Side-chain changes in a minibinder against a DUF3237 protein

The starting design is a three-helix minibinder of 76 residues that lays its third helix across a largely hydrophobic face of the target, a DUF3237 domain-containing protein from Pseudomonadota. All structures and changes in binding described here are predicted by computation, not measured.

Target sequence: MSIHEEQSLSGRLTIELRTPDGRIVCQRQHDNLITTAGKALVARIFSGEVTGKPELRIAVGSSASDARPEDTLLGEPRDEVVATTKQVTVVSEDGQQRALATVMATFPPIGDGRQELHEAGIVIRFPNLDPVLYNRVTFGSITRTGNLDMTLSWEVLF

Starting binder sequence: SEAEEADAGVRRWFRSLRRAMRRIRREAKSRKDLKRLARRAMRRSLKELGKISPKASEEGIDQVVLLMLLFAEVLQ

Folding the sequences together gives this model.
């Protein structure tokens, strides 16, 4: 088994910028860091302490500071949207079943503005709890201009 | 209905995996052992997930996605 196949089992963020006519002008992929707060939320859900229906959001920001496990917020948050697309596909490949989960959000154009983005993460919100930054990824500058659609897609493969 | 049955299946699947993870966290001897046992538990459940997820409601799919995000933490 190659090292790439083992690394493909982790979560991955894809960022796409598209022109109004649908042409992709920027596409980046990055591996993420799951935060200590995200790990704690996992433990609370498995223990039964946290219940209810979560809301998943994707946030973007402008801080290039390296992602650290103790991060609880993006360094310089700019925008956040509800993840409206959630999909699960179970496929068979060579007799082995795999599950692909996708969480996707589209950020609308920002008009006459310009954002220099360096970070993103999934924010999980349960009723009556403070929002939790589940993960954070940092990347080289991505310039979001007013006429571009921006789509963030998070994929987890098992 | 078919969707109601699938959503009930998702809830059973979720509870079963949660119970399994509680046992694994108590009994695992190391982080590596925890990952191995958790991966095995998830892989064993995928056949059932494949049967119920195409029929589940949007709410059922939300629950599956949440659990998969949480297992990604364990396996990372």
């Amino acid at each position: 088994m190659s090292i790439h196949e083992e690394q493909s089992l982790s979560g991955r963020l894809t960022i796409e910028l598209r022109t109004p006519d649908g042409r992709i002008v920027c596409q980046r992929q990055h591996d993420n860091l799951i935060t200590t707060a995200g790990k704690a939320l996992v433990a609370r859900i498995f223990s039964g302490e946290v219940t209810g229906k979560p809301e998943l959001r994707i946030a973007v920001g402008s801080s290039a500071s390296d992602a650290r496990p103790e991060d609880t917020l993006l360094g310089e948050p700019r925008d956040e949207v509800v993840a409206t697309t959630k999909q699960v596909t179970v496929v068979s490949e060579d007799g082995q079943q795999r599950a692909l989960a996708t969480v996707m959000a589209t950020f609308p154009p920002i008009g006459d503005g310009r954002q220099e983005l360096h970070e993103a993460g999934i924010v999980i919100r349960f009723p009556n709890l403070d929002p939790v930054l589940y993960n954070r990824v940092t990347f080289g500058s991505i310039t979001r201009t007013g006429n571009l659609d921006m789509t963030l897609s998070w994929e987890v493969l098992f | 209905s078919e969707a109601e049955e699938a959503d009930a299946g998702v809830r059973r699947w979720f509870r079963s995996l949660r119970r399994a993870m509680r046992r694994i966290r108590r009994e695992a001897k190391s982080r590596k052992d925890l990952k191995r046992l958790a991966r095995r538990a998830m892989r064993r459940s995928l056949k059932e997930l494949g049967k119920i997820s195409p029929k589940a409601s949007e709410e059922g799919i939300d629950q599956v996605v949440l659990l998969m995000l949480l297992f990604a933490e364990v396996l990372q």

Binder helix 1 rests against Phe46, on a target helix, while helix 2 lies over the target strands carrying Val90 and Gln97 to Ala99. Helix 3 touches both regions. Each trial mutates the current lead, meaning the best binder so far, and its mutations carry forward only if the variant ranks higher.

Trial 1. Tyrosine goes in place of Leu46, which lies against target Gln97, Arg98 and Ala99, and valine in place of Leu69, which touches target Val103 and makes a backbone hydrogen bond to Tyr134. The variant ranks far lower, with no reliable bound structure. A buried hydroxyl or valine's shorter reach could be responsible.

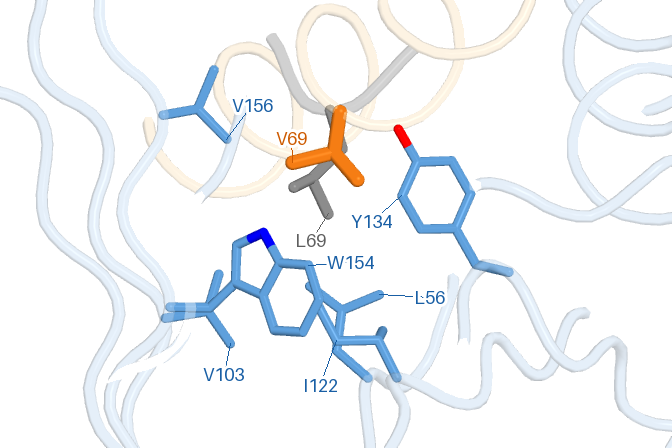
Valine (orange) in place of Leu69 (gray), overlaid on the earlier pose, with target Val103, Tyr134 and Val156 in blue. Throughout, dashed lines are the polar contacts of just the one model drawn; a bond that most other predictions lack is treated as absent in the text.

Trial 2. The binder takes glutamate in place of Leu46, over the target's Gln97 to Ala99 strand, and aspartate in place of Glu73, which meets target Ile34 and Lys39. Predicted binding drops sharply. The new contacts are uncertain, but burying a charge where leucine sat is a plausible cost.

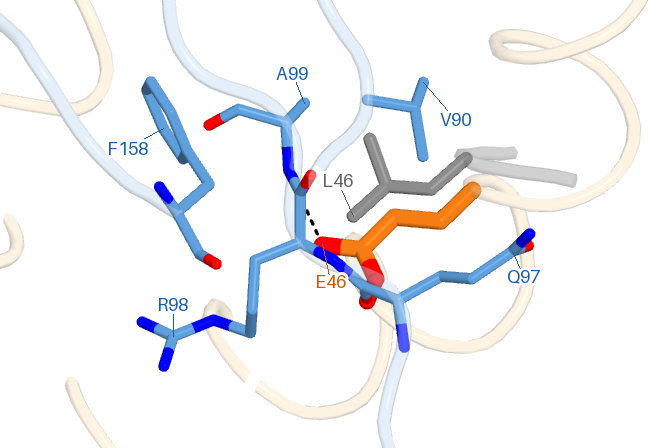
Glutamate in place of Leu46, near target Gln97, Arg98 and Ala99.

Trial 3. Helix 3 gets valine in place of Met68, which spans target Val88, Ala99, Ala101 and Phe158, and methionine in place of Ala72, which touches target Val156. The pair underperforms in silico and cannot be placed with confidence. One mutation may leave a hollow while the other crowds a tight spot.

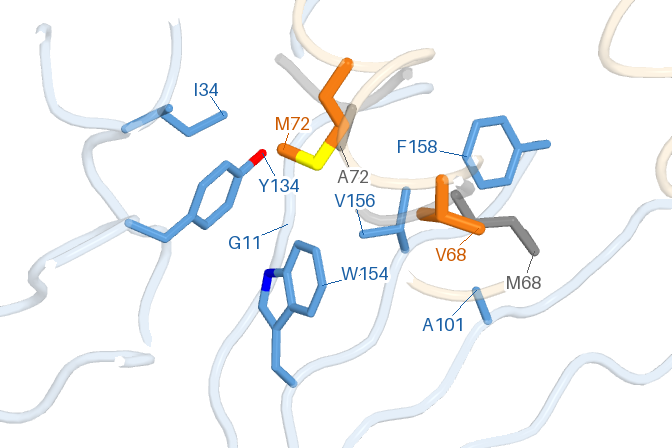
Methionine in place of Ala72 and valine in place of Met68, with target Ala101, Val156 and Phe158.

Trial 4. Phenylalanine is put in place of Gly50, a helix 2 residue that only grazes target Val90. This is expected to hurt binding. No dependable complex emerges, though there may simply be too little room for a ring.

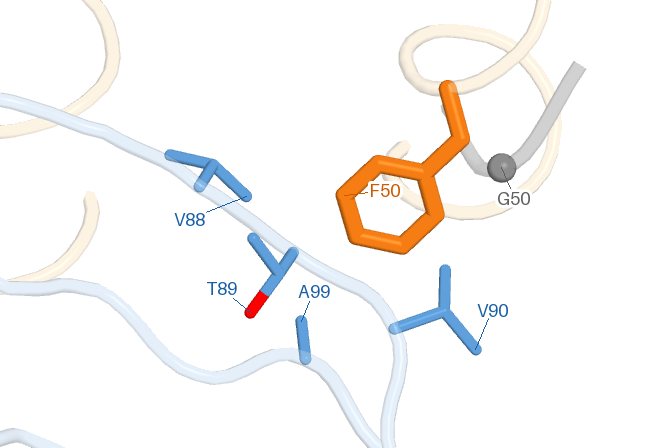
Phenylalanine in place of Gly50, beside target Val88 and Val90.

Trial 5. This variant has tyrosine in place of Glu59, which just brushes target Lys53, and leucine in place of Ala72, next to target Val156. It ranks far below the current lead, and its docking is unresolved. Crowding at position 72 would fit trial 3, although the tyrosine could also contribute.

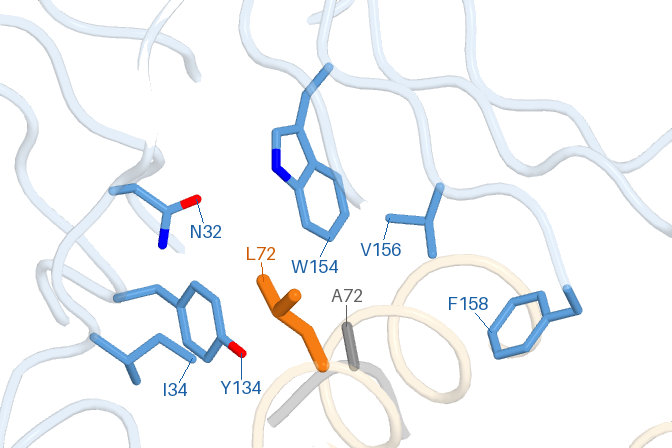
Leucine in place of Ala72, among target Tyr134, Val156 and Phe158.

Trial 6. Isoleucine goes in place of both Leu66, which contacts target Pro54 and Phe126, and Ala72, which faces target Val156. The combination is predicted to diminish binding and gives no trustworthy contacts. Isoleucine branches close to the backbone, which suits helices less well, and it again adds bulk at position 72.

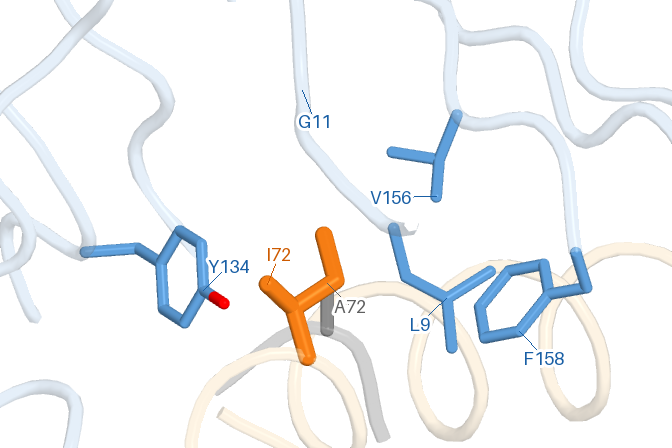
Isoleucine in place of Ala72, near target Leu9, Val156 and Phe158.

Trial 7. The mutations are alanine in place of Met21, which leans on target Phe46, and lysine in place of Leu46, which covers target Gln97 to Ala99. The design underperforms badly in silico, without a settled binding mode. Alanine probably gives up nonpolar contact, while lysine may be repelled by target Arg98.

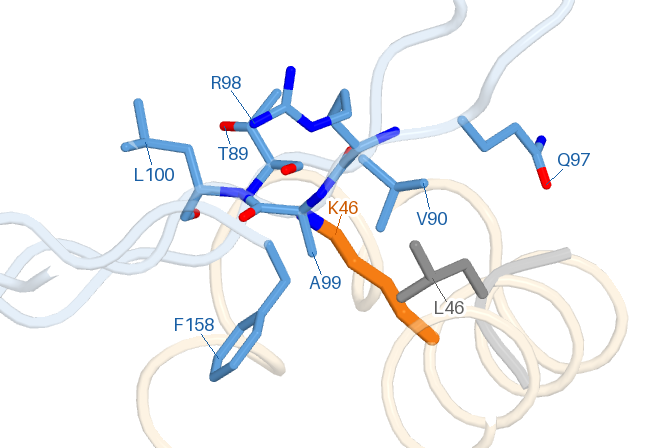
Lysine in place of Leu46, overlaid on the earlier pose, with target Gln97, Arg98 and Ala99.

Trial 8. Leucine stands in place of Glu73, which sits against target Ile34 and Lys39. The variant ranks lower. Its position on the target is unclear, but an acidic side chain plausibly suits the neighborhood of that lysine better than a greasy one.

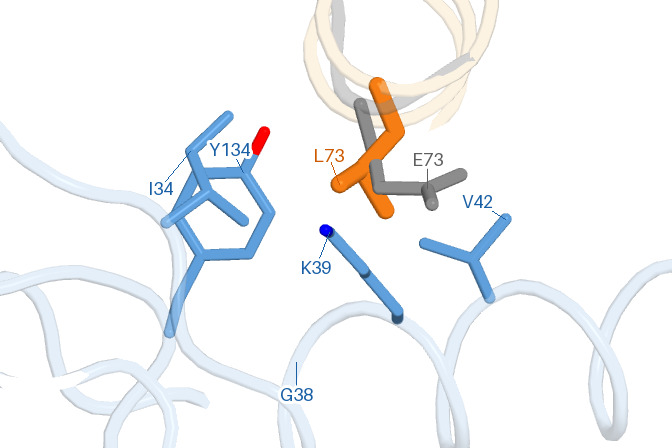
Leucine in place of Glu73, beside target Ile34 and Lys39.

Trial 9. Helix 2 receives tryptophan in place of both Leu46, on the target's Gln97 to Ala99 strand, and Leu49, on target Val90. Together they are expected to hurt binding greatly. No convincing complex forms, perhaps because two such large rings hold the helix away from the strands.

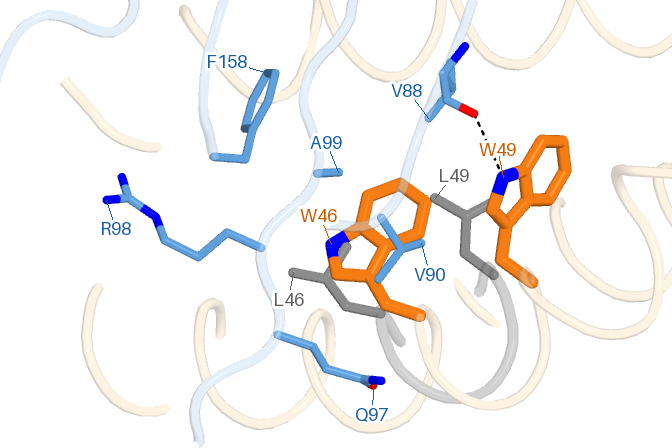
Tryptophan in place of Leu46 and Leu49, with target Val90, Gln97, Arg98 and Ala99.

Trial 10. Glutamate goes in place of Arg18, which touches target Phe46, and proline in place of Arg43, which lies near the like charge of target Arg98. The result ranks far lower and has no reliable placement. Proline likely disrupts helix 2, outweighing any relief from repulsion, though losing Arg18 may matter too.

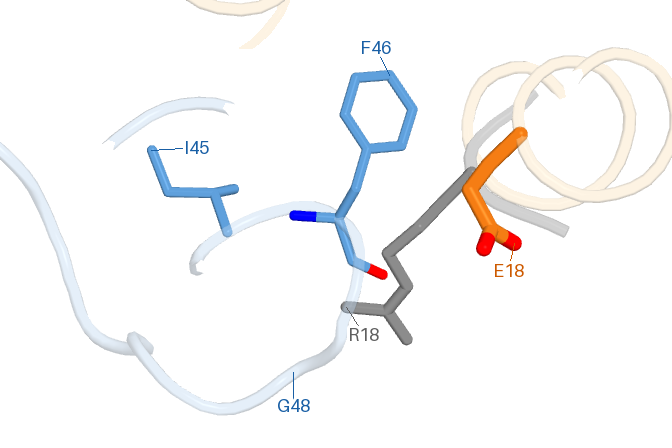
Glutamate in place of Arg18, near target Ile45, Phe46 and Gly48.

Trial 11. Lysine is put in place of Leu49, the binder's contact with target Val90. Modelled binding weakens. The new contacts cannot be read, but a charged side chain is probably a poor partner for that valine.

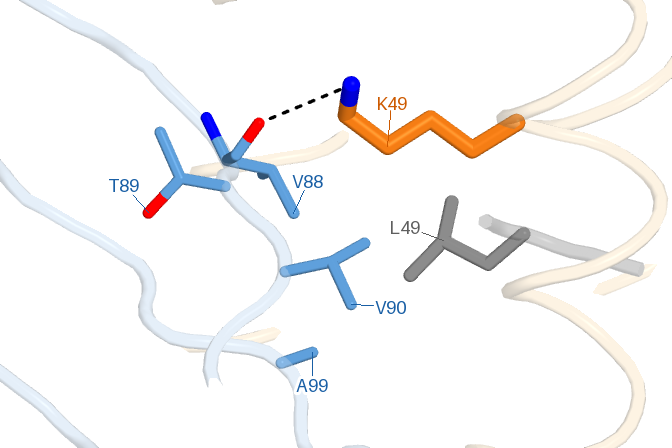
Lysine in place of Leu49, facing target Val88 and Val90.

Trial 12. The binder carries methionine in place of Arg22, which hydrogen-bonds to the backbone of target Phe46 and Ser47, and glutamine in place of Arg43, close to target Arg98. It underperforms in silico, with an uncertain pose. Methionine cannot make those hydrogen bonds, which may cost more than removing a like charge gains.

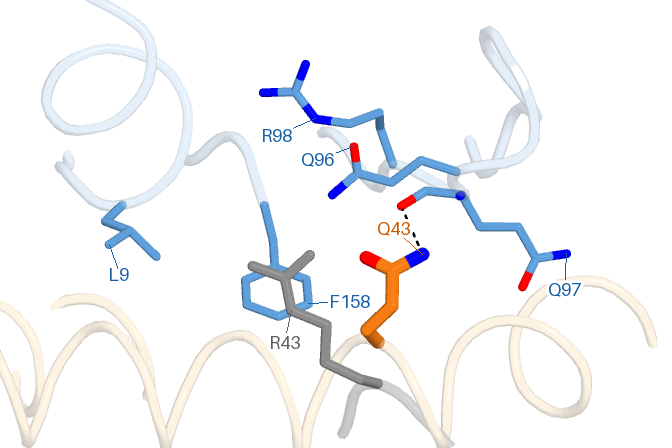
Glutamine in place of Arg43, near target Gln97, Arg98 and Phe158.

Trial 13. Proline goes in place of Leu46, where helix 2 meets target Gln97 to Ala99. This alone is predicted to diminish binding severely, leaving no credible bound structure. Proline lacks both leucine's reach and the backbone NH a helix needs, so packing and fold may suffer together.

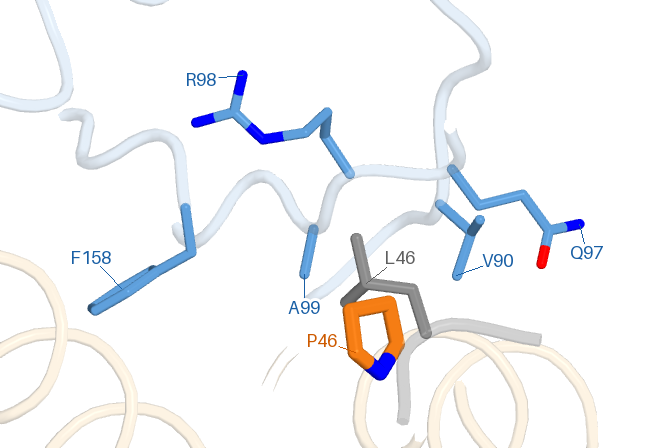
Proline in place of Leu46, beside target Gln97, Arg98 and Ala99.

Trial 14. Helix 3 takes tyrosine in place of Leu70, which contacts target Val42, Ile45 and Tyr134. The variant ranks far higher and becomes the current lead. Tyr70 lies along the target helix against Val42, Ala43 and Phe46, where a broad ring probably covers the surface better than leucine. Elsewhere, binder Glu58 gains a salt bridge to target Lys86, and binder Asp62 and Leu66 reach target Pro54 and Ile45 respectively, suggesting that the whole helix seats better.

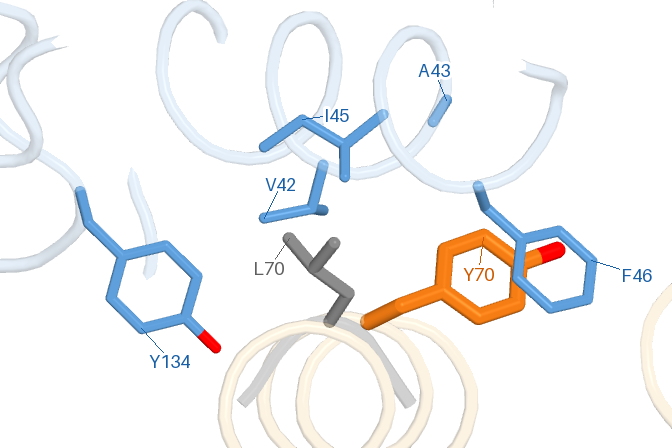
Tyrosine in place of Leu70, with target Val42, Ala43, Ile45, Phe46 and Tyr134.

Trial 15. Threonine stands in place of Arg18, which in the current lead touches target Phe46 and Ser47 and hydrogen-bonds to the Phe46 backbone. The mutation is expected to hurt and is not kept. Thr18 still touches target Phe46 but loses the hydrogen bond and the Ser47 contact, presumably because it is too short.

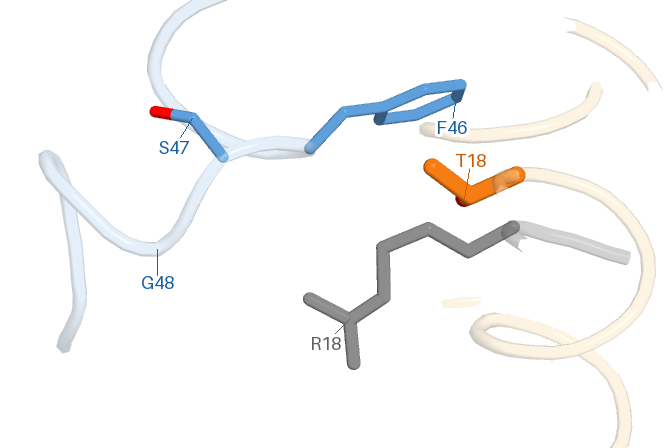
Threonine in place of Arg18, beside target Phe46, Ser47 and Gly48.

Trial 16. Phenylalanine goes in place of Leu46, over target Gln97 to Ala99, and threonine in place of Leu67, which touches target Phe46. The pair outperforms the current lead by a wide margin in silico, and both are kept. The binder's new Phe46 holds the strand contacts and adds target Phe158, while Thr67 still meets target Phe46. Binder Leu17 and Leu66 gain contacts with target Phe46 and Ile124 respectively, binder Ser53 hydrogen-bonds to the backbone of target Val88, and binder Met68 loses target Ala99. Aromatic packing against Phe158 is an appealing explanation, but neither mutation is tested alone.

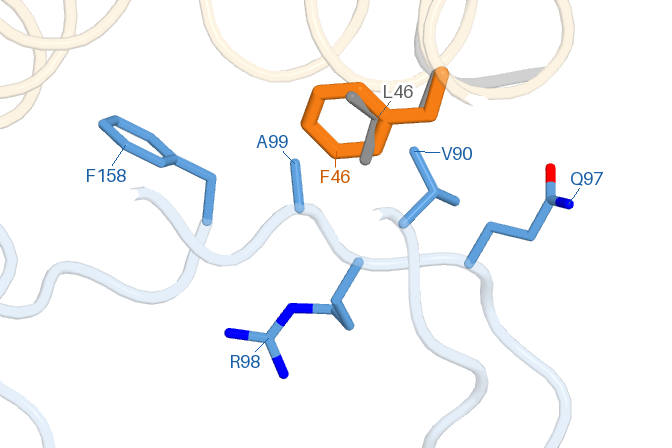
Phenylalanine in place of Leu46, with target Gln97, Arg98, Ala99 and Phe158.

The best design overall has phenylalanine in place of Leu46, threonine in place of Leu67 and tyrosine in place of Leu70. It ranks far above the start, and its interface is predicted with confidence.

Final binder sequence: SEAEEADAGVRRWFRSLRRAMRRIRREAKSRKDLKRLARRAMRRSFKELGKISPKASEEGIDQVVLTMLYFAEVLQ

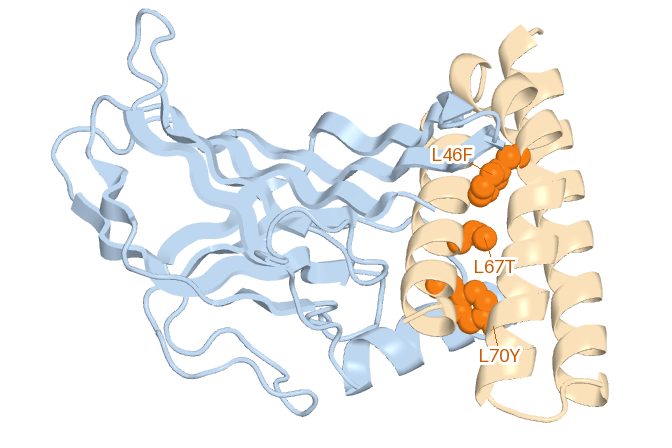
The final complex, with the target in pale blue, the binder in pale orange and the side chains that differ from the start as orange spheres.

The predictions favor a binder that surrounds target Phe46 and Phe158 with nonpolar side chains. Tyrosine at binder position 70 has the clearest support. Phenylalanine at 46 is favored together with threonine at 67, whereas variants with tyrosine or tryptophan at 46 rank far lower, although those carry other mutations and lack Tyr70. Binder Leu49, Leu66, Met68, Leu69 and Phe71 fill out the hydrophobic face. Around it, the models favor a long hydrogen-bond donor at 18, acidic residues at 58 and 62 beside target Lys86, and glutamate at 73 beside target Lys39.

The same predictions argue against proline in helix 2, lysine at 49 and a large ring at 50. Charge at 46 and extra bulk at 72 also look unfavorable, though that evidence comes only from paired mutations.